# Fitting an antibody to a mixed surface on ribonuclease VapC

A surface that mixes oily side chains, charges and exposed backbone is an awkward thing to bind. Hydrophobic groups need cover, while polar groups that give up water need new partners. This site on ribonuclease VapC from Chloroflexota poses both problems, with helices running alongside loops and the N-terminus. The binder is an antibody Fv, made of VH and VL chains.

Target sequence: MNEVILDTDILSEVLKGKDKAVYEQATAYQTAVGHLTTTTITLMEIVFGLQRRQQQEALTAVLRFVKQGKLIALPFDNRCAILAGELYAKLEGTGQRIGQANTMIAATAVVYQLPLITGNQRHYQRIAGQGYNLTMSNWRES

Starting design: VH: EVQLQESGPGLVKPSQSLSLTCTVTGYSIASGGVWNWLRQLPGNKLEWMGYILSDGSTNYNPSLKRRISITRDTSKNQFFLQLNSVTTEDTATYYCARGPQRLRRILDYWGQGTSVTVSS VL: DIQMTQTTSSLSASLGDRVTISCRASQDVSFFVNWYQQKPDGTVKLLIYYADELQSGVPSRFSGSGSGTDYSLTISNLDQDDIATYFCQQILFSPTTFGGGTKLEIK

Here is the predicted structure of the unmutated complex.
Amino acid sequence: MNEVILDTDILSEVLKGKDKAVYEQATAYQTAVGHLTTTTITLMEIVFGLQRRQQQEALTAVLRFVKQGKLIALPFDNRCAILAGELYAKLEGTGQRIGQANTMIAATAVVYQLPLITGNQRHYQRIAGQGYNLTMSNWRES
Amino acid sequence: EVQLQESGPGLVKPSQSLSLTCTVTGYSIASGGVWNWLRQLPGNKLEWMGYILSDGSTNYNPSLKRRISITRDTSKNQFFLQLNSVTTEDTATYYCARGPQRLRRILDYWGQGTSVTVSS
Amino acid sequence: DIQMTQTTSSLSASLGDRVTISCRASQDVSFFVNWYQQKPDGTVKLLIYYADELQSGVPSRFSGSGSGTDYSLTISNLDQDDIATYFCQQILFSPTTFGGGTKLEIK
């Protein structure tokens, strides 16, 4: 298995452990790759969701994974920011907005040239459909 | 140091299949990386043909979609190109190249290239 | 597919000169442009990635610039070893595509 970026919905499901297909994919992936990879935008969304629901045990586990290098969040650097701004303007101009966070996640995936694992394929297809080098798949549909 | 070397027949008849081998030394293709085939057609026309990842998954140029197959043998540290139903328009210099696991479309190591002529 | 156009197919210059090789994309590629050197014997080497990042081991007399649709490779203090064909590549859109090359000769 090669490195992929986990979108928020997939990483949330990995952490919950309730979807058998996602759990099996994540287990095989971690055995082969040695860590999970996501974006700093997804990390922010996961931390927000856990904090607002007061799920302190799960939050502590996520923070431990990050400190141990078991979960790597790719930084949203200047190149990501520039591309995200361009994408956001282009999608808005064509009436195909997918939200700011999703646009930032997609830009990160394009900059690092890594596939995005997501259940929101319809949203991200609006970027891939314009010819951008964005590959998607969904671990819920093995 | 990572090295790539192409090998295979230099002459192929029309309608047959072109088969090439890339032998990699100094890096395990099972460990990671992106393993590409490219060709340079007459007139300096470089074309990306496709890649295979360390897990065996592939990505192909749509222009070649039904004719191309890229495979690997990790025990021999080799990956392979098969191009079916060739014509004289497939006459080119063929290259294998490596891309890093992140930034997969950057080609940081290239083979020396092998010339293939398609003629009867 | 994204067309990468190098309008100058051949360029002659003298040792020690500074030359600029241009590449234009058919649409905005947001600095996702790489440059390659192909020597007369056919060997290919990566020079520049992400428009202006110098690959390890490449002399600093090579530099890249550009944005949007317009990108350039500049070679300062031309050396005999710089006799080659230079290609640009875009990696933002799928499939990745290359320019037609600019052949550099030293007179």

Every structure and outcome here comes from computation, and none from experiment. Residues are numbered sequentially along each chain, without an antibody numbering scheme. Each design is built on and compared with the reference, the best design so far.

At the start, VH reaches the target's N-terminus and the region from Tyr112 to Pro115. VL lies against the helix carrying Arg79 and Leu83, and along the loop from Gly131 to Asn133.

## 1. What does VL D52E/L92V/F93Y do?

Computed binding goes down sharply. In CDR-L3, VL Leu92 packs against target Leu83 and Tyr132 and pairs its backbone with Asn133, while VL Phe93 rests on Gly131 and Tyr132. VL Asp52, in CDR-L2, has no steady contact. The mutant has no reliable pose. Shortening the leucine or adding a hydroxyl to the ring could disturb the packing, but the three mutations cannot be separated.

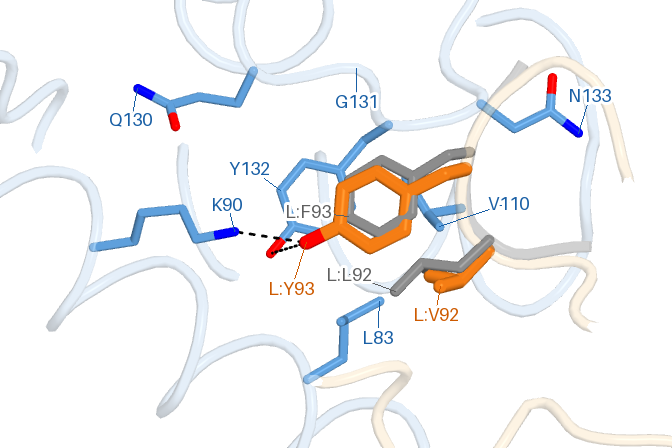
VL L92V/F93Y near target Leu83, Gly131, Tyr132 and Asn133, with old side chains gray, new ones orange and target residues blue. Dashes in these pictures mark polar contacts in a single prediction; the description keeps to bonds found in a majority of the models.

## 2. How does VH R104I with VL L92N fare?

This pair ranks far lower, and its placement is uncertain. VH Arg104, in CDR-H3, hydrogen-bonds to the backbone of target Glu3 and lies against Pro115. Isoleucine has no side-chain donor for that bond, and asparagine at VL 92 brings a polar amide to a hydrophobic contact. Either could be responsible.

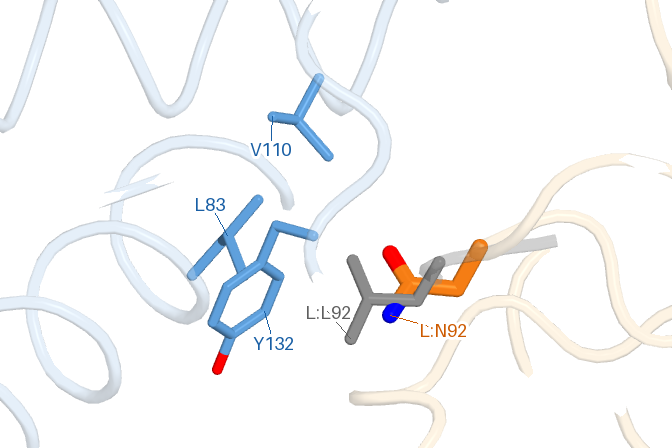
VL L92N beside target Leu83, Val110 and Tyr132.

## 3. What happens with VL Y50Q?

The design comes out behind in the prediction. VL Tyr50, in CDR-L2, packs against target Arg79, and an aromatic face is a natural partner for arginine's flat, charged tip. No dependable pose emerges with glutamine, which suggests that a flexible amide is a poor substitute for the ring.

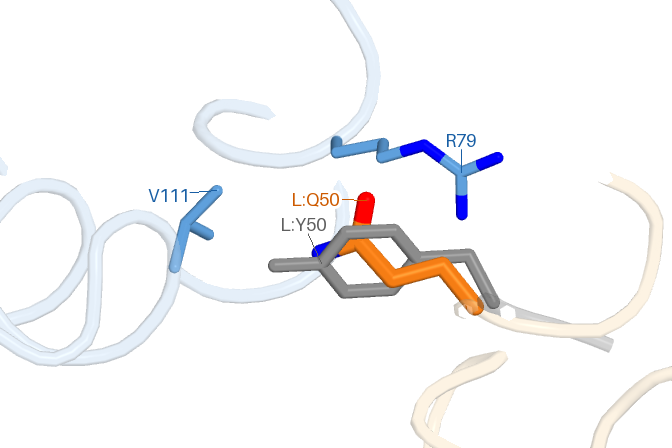
VL Y50Q with target Arg79 and Val111.

## 4. What is the effect of VH D55M?

It is predicted to destabilize the complex. VH Asp55, in CDR-H2, touches target Met1 and hydrogen-bonds to Asn2 through both backbone and side chain. Methionine gives up the polar side-chain bond, which may be why the model cannot settle on a pose.

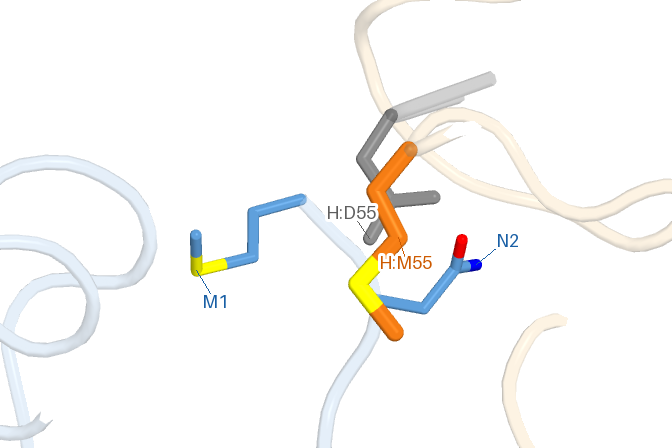
VH D55M next to target Met1 and Asn2.

## 5. How does VL Y50K compare?

Lysine falls far behind the reference in the prediction, with no trustworthy pose. Like glutamine, it removes the ring that sits on target Arg79. It also brings a positive charge toward a positive residue, a plausible reason for the larger loss.

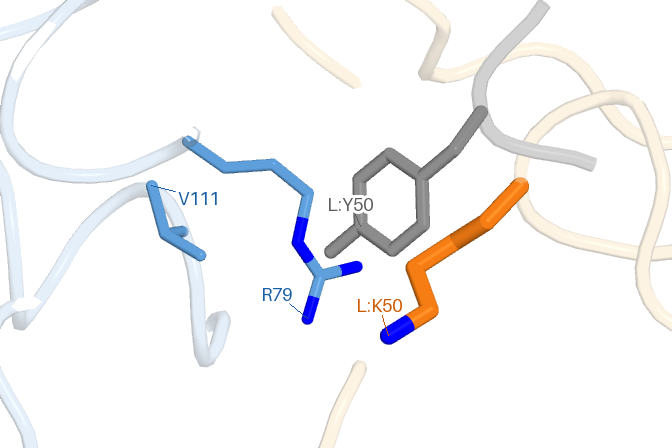
VL Y50K with target Arg79 and Val111.

## 6. What follows from VL F93L?

Computed binding drops steeply, and the docking becomes uncertain. Leucine is still hydrophobic, so greasiness alone seems insufficient here. Target Gly131 has no side chain, and the flat face of phenylalanine probably covers it and neighboring Tyr132 better than a branched group can.

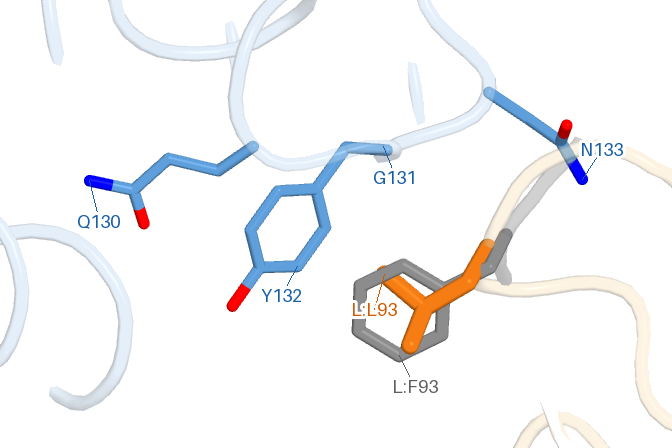
VL F93L by target Gly131, Tyr132 and Asn133.

## 7. Where does VH R105Y with VL I91T/S94T land?

It ranks higher and becomes the reference. In CDR-H3, VH Arg105 packs on target Gln113 and hydrogen-bonds to Asn133. Tyrosine trades those roles, packing on Asn133 and bonding to Gln113 through its backbone.

In CDR-L3, the backbone bond from VL 91 moves from Gln113 to Asn133. VL Thr94 keeps serine's backbone pairing with Gly131, now packs there, and makes a backbone bond to Asn133. VH Arg104 also gains a backbone bond to Gln113, while VH Asp55 loses its packing on Met1. A better backbone fit may explain the gain, though no single mutation can be credited.

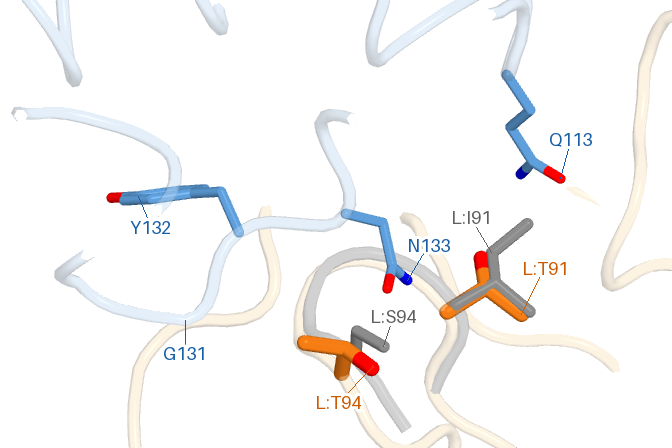
VL I91T/S94T among target Gln113, Gly131, Tyr132 and Asn133.

## 8. What does VL F32L/T94S change?

The ranking hardly moves, so the reference stays. VL Phe32, in CDR-L1, packs on target Leu83 and Val111, whereas leucine only grazes Val110, Val111 and Gln113. VL Ser94 loses the packing on Gly131 but retains the backbone bonds. Meanwhile, VL Tyr50 gains packing and a hydrogen bond at Val111, and VH Ser54 gains a backbone bond to Asn2, perhaps offsetting the losses.

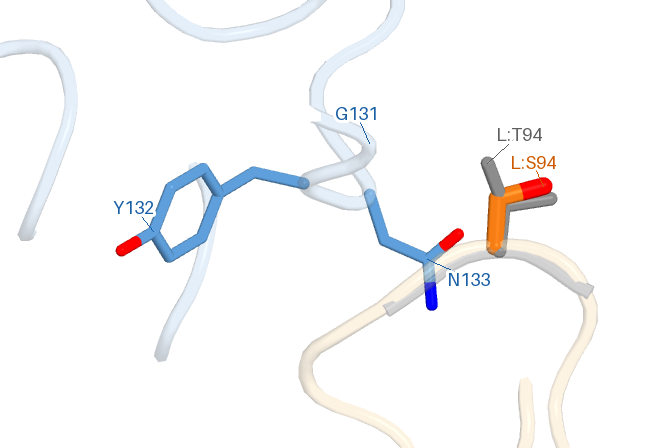
VL T94S alongside target Gly131, Tyr132 and Asn133.

## 9. What comes of VH R104L?

The mutation is predicted to destabilize the complex severely, leaving no convincing pose. In this reference, VH Arg104 packs on target Gln113 and Pro115 and bonds to Gln113 through both backbone and side chain. Leucine, like isoleucine earlier, lacks arginine's reach and side-chain donors. This single mutation suggests that the position needs more than hydrophobic bulk.

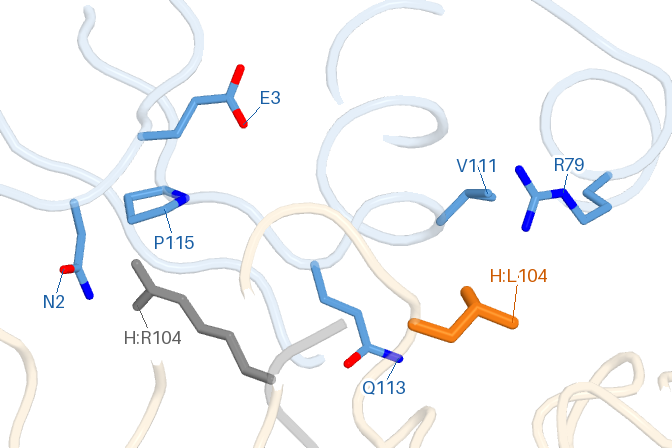
VH R104L laid onto the earlier design's pose, near target Glu3, Gln113 and Pro115.

## 10. How does VH Y51D/S54G perform?

It comes out level in the prediction and is not kept. In CDR-H2, VH Tyr51 only brushes target Thr135, and aspartate makes no lasting contact. VH Gly54 replaces serine's side-chain bond to Asn2 with a backbone bond. VH Arg104 loses its side-chain bond to Gln113 and its packing on Pro115, so those particular contacts cannot fully explain the arginine's value.

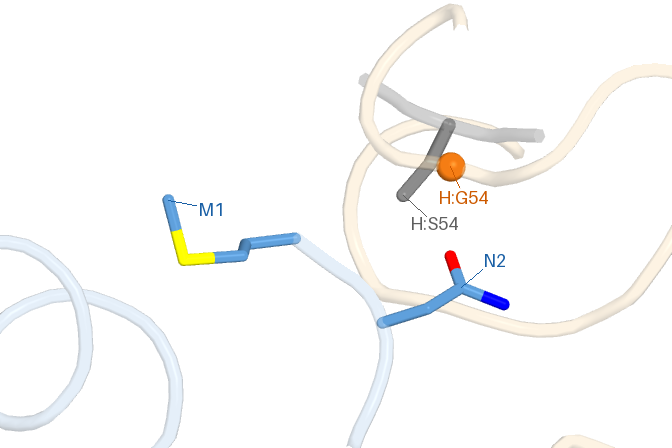
VH S54G beside target Met1 and Asn2.

## 11. What about VH S54L/Q101T?

Computed binding stays about the same, as does the reference. VH Leu54 also bonds to target Asn2 through its backbone, suggesting that the serine hydroxyl is dispensable. In CDR-H3, both Gln101 and the shorter threonine only skim target Glu3, Gln113 and Leu114, so there seems little to lose.

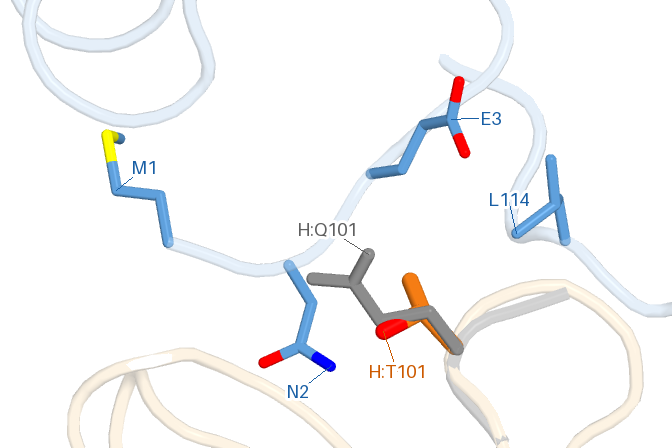
VH Q101T near target Met1, Asn2, Glu3 and Leu114.

## 12. How does VH R102Y with VL T94I turn out?

This design ranks much lower and cannot be placed with confidence. VH Arg102, in CDR-H3, forms a salt bridge with target Glu3 and packs on Leu114. Neutral tyrosine cannot supply that charge pairing. The lost bridge is a likely cause, but the bulkier VL Ile94 could also crowd the backbone pairing with Gly131.

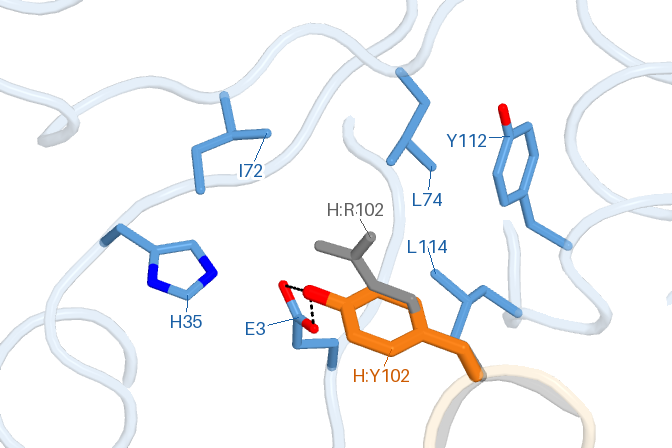
VH R102Y among target Glu3, Ile72, Leu74, Tyr112 and Leu114.

## 13. What does VL D52S do?

Computed binding goes up, and the mutation is carried forward. It removes a negative charge from CDR-L2, yet neither aspartate nor serine makes steady contact with the target. The contacts do not explain this gain.

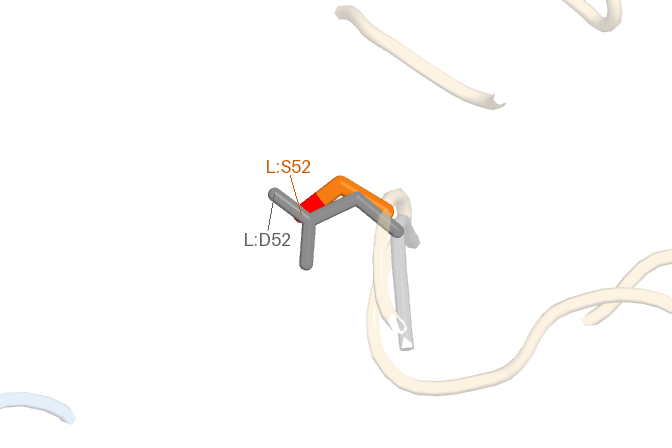
VL D52S, with no target residue close enough to draw.

## 14. Where does VH S54G/I106N rank?

It comes out ahead in the prediction and becomes the reference. VH Gly54 again swaps a side-chain bond to target Asn2 for a backbone one. In CDR-H3, Asn106 lightly touches target Gln113, where isoleucine had no steady contact.

Elsewhere, VH Gly32 gains a backbone bond to Asn2, and VH Gln101 bonds to the backbone of Glu3. The loops may be settling more closely around the N-terminus. Since S54G was also part of a design that ranked level, it cannot be given the credit alone.

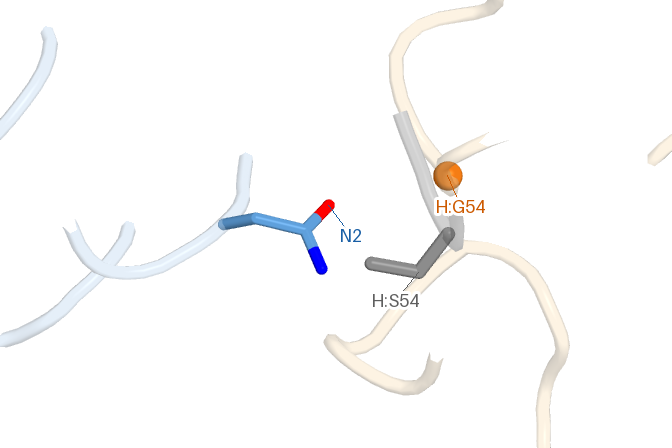
VH S54G next to target Asn2.

## 15. What happens with VL L92R?

The prediction puts it far behind, with no well-defined pose. Arginine replaces a compact hydrophobic group against target Leu83 and Tyr132 with a long, charged one. Valine and asparagine also appear here in much lower-ranked designs, though alongside other mutations. Together they suggest that both leucine's size and its nonpolar character suit this spot.

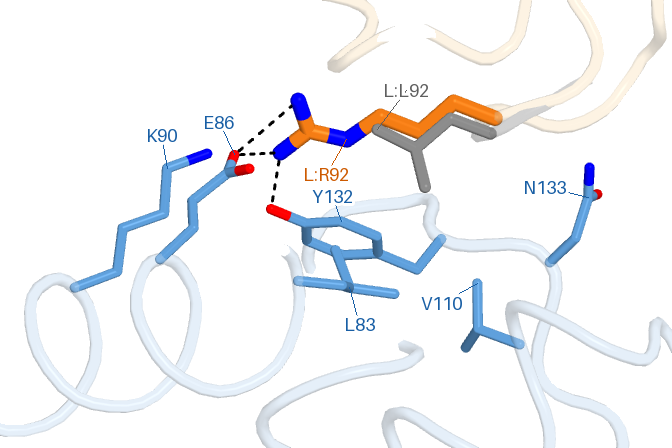
VL L92R among target Leu83, Glu86, Lys90, Tyr132 and Asn133.

## 16. How does VL T91P compare?

The two rank about equally, and threonine stays. Proline preserves the backbone hydrogen bond to target Asn133. It has no backbone NH but can still accept a bond at its carbonyl, which fits a contact that depends little on this side chain.

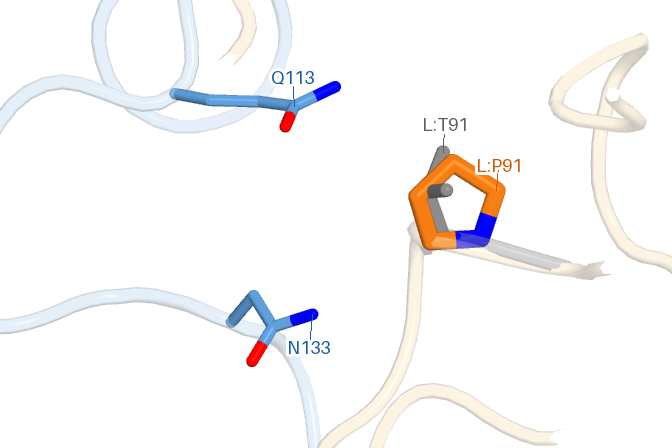
VL T91P near target Gln113 and Asn133.

## What this target wants from a binder

The best design overall is design 14, which ranks far higher than the start and has a confidently predicted interface. It carries VH S54G/R105Y/I106N and VL D52S/I91T/S94T.

Final design: VH: EVQLQESGPGLVKPSQSLSLTCTVTGYSIASGGVWNWLRQLPGNKLEWMGYILGDGSTNYNPSLKRRISITRDTSKNQFFLQLNSVTTEDTATYYCARGPQRLRYNLDYWGQGTSVTVSS VL: DIQMTQTTSSLSASLGDRVTISCRASQDVSFFVNWYQQKPDGTVKLLIYYASELQSGVPSRFSGSGSGTDYSLTISNLDQDDIATYFCQQTLFTPTTFGGGTKLEIK

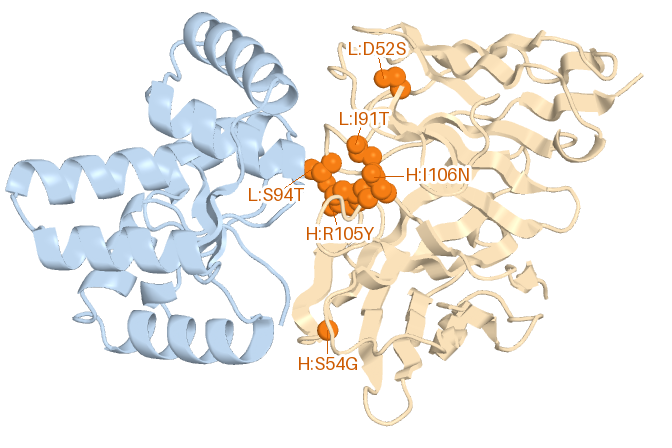
The final complex, with the target pale blue, the binder pale orange and side chains that differ from the start as orange spheres.

On VL, the predictions favor well-shaped packing groups: Tyr50 against target Arg79, Leu92 against Leu83 and Tyr132, and Phe93 over Gly131 and Tyr132. Backbone bonds from VL 91, 92 and 94 hold the loop from Gly131 to Asn133, with serine or threonine acceptable at 94.

On VH, they favor polar reach. Arg104 lies by target Gln113 and Pro115, and Asp55 outranks methionine near Asn2. Arg102, paired with Glu3, also looks worth keeping, though it is never changed alone. The backbones of VH Leu103 and Tyr105 bond to Tyr112 and Gln113.

There appears to be room for variation at VH 51, 54 and 101 and VL 32 and 91, and serine is preferred to aspartate at VL 52. The changes to avoid, according to the predictions, are removing the rings at VL 50 and 93, placing a positive charge at VL 50 or 92, and trading VH Asp55 or Arg104 for a hydrophobic side chain.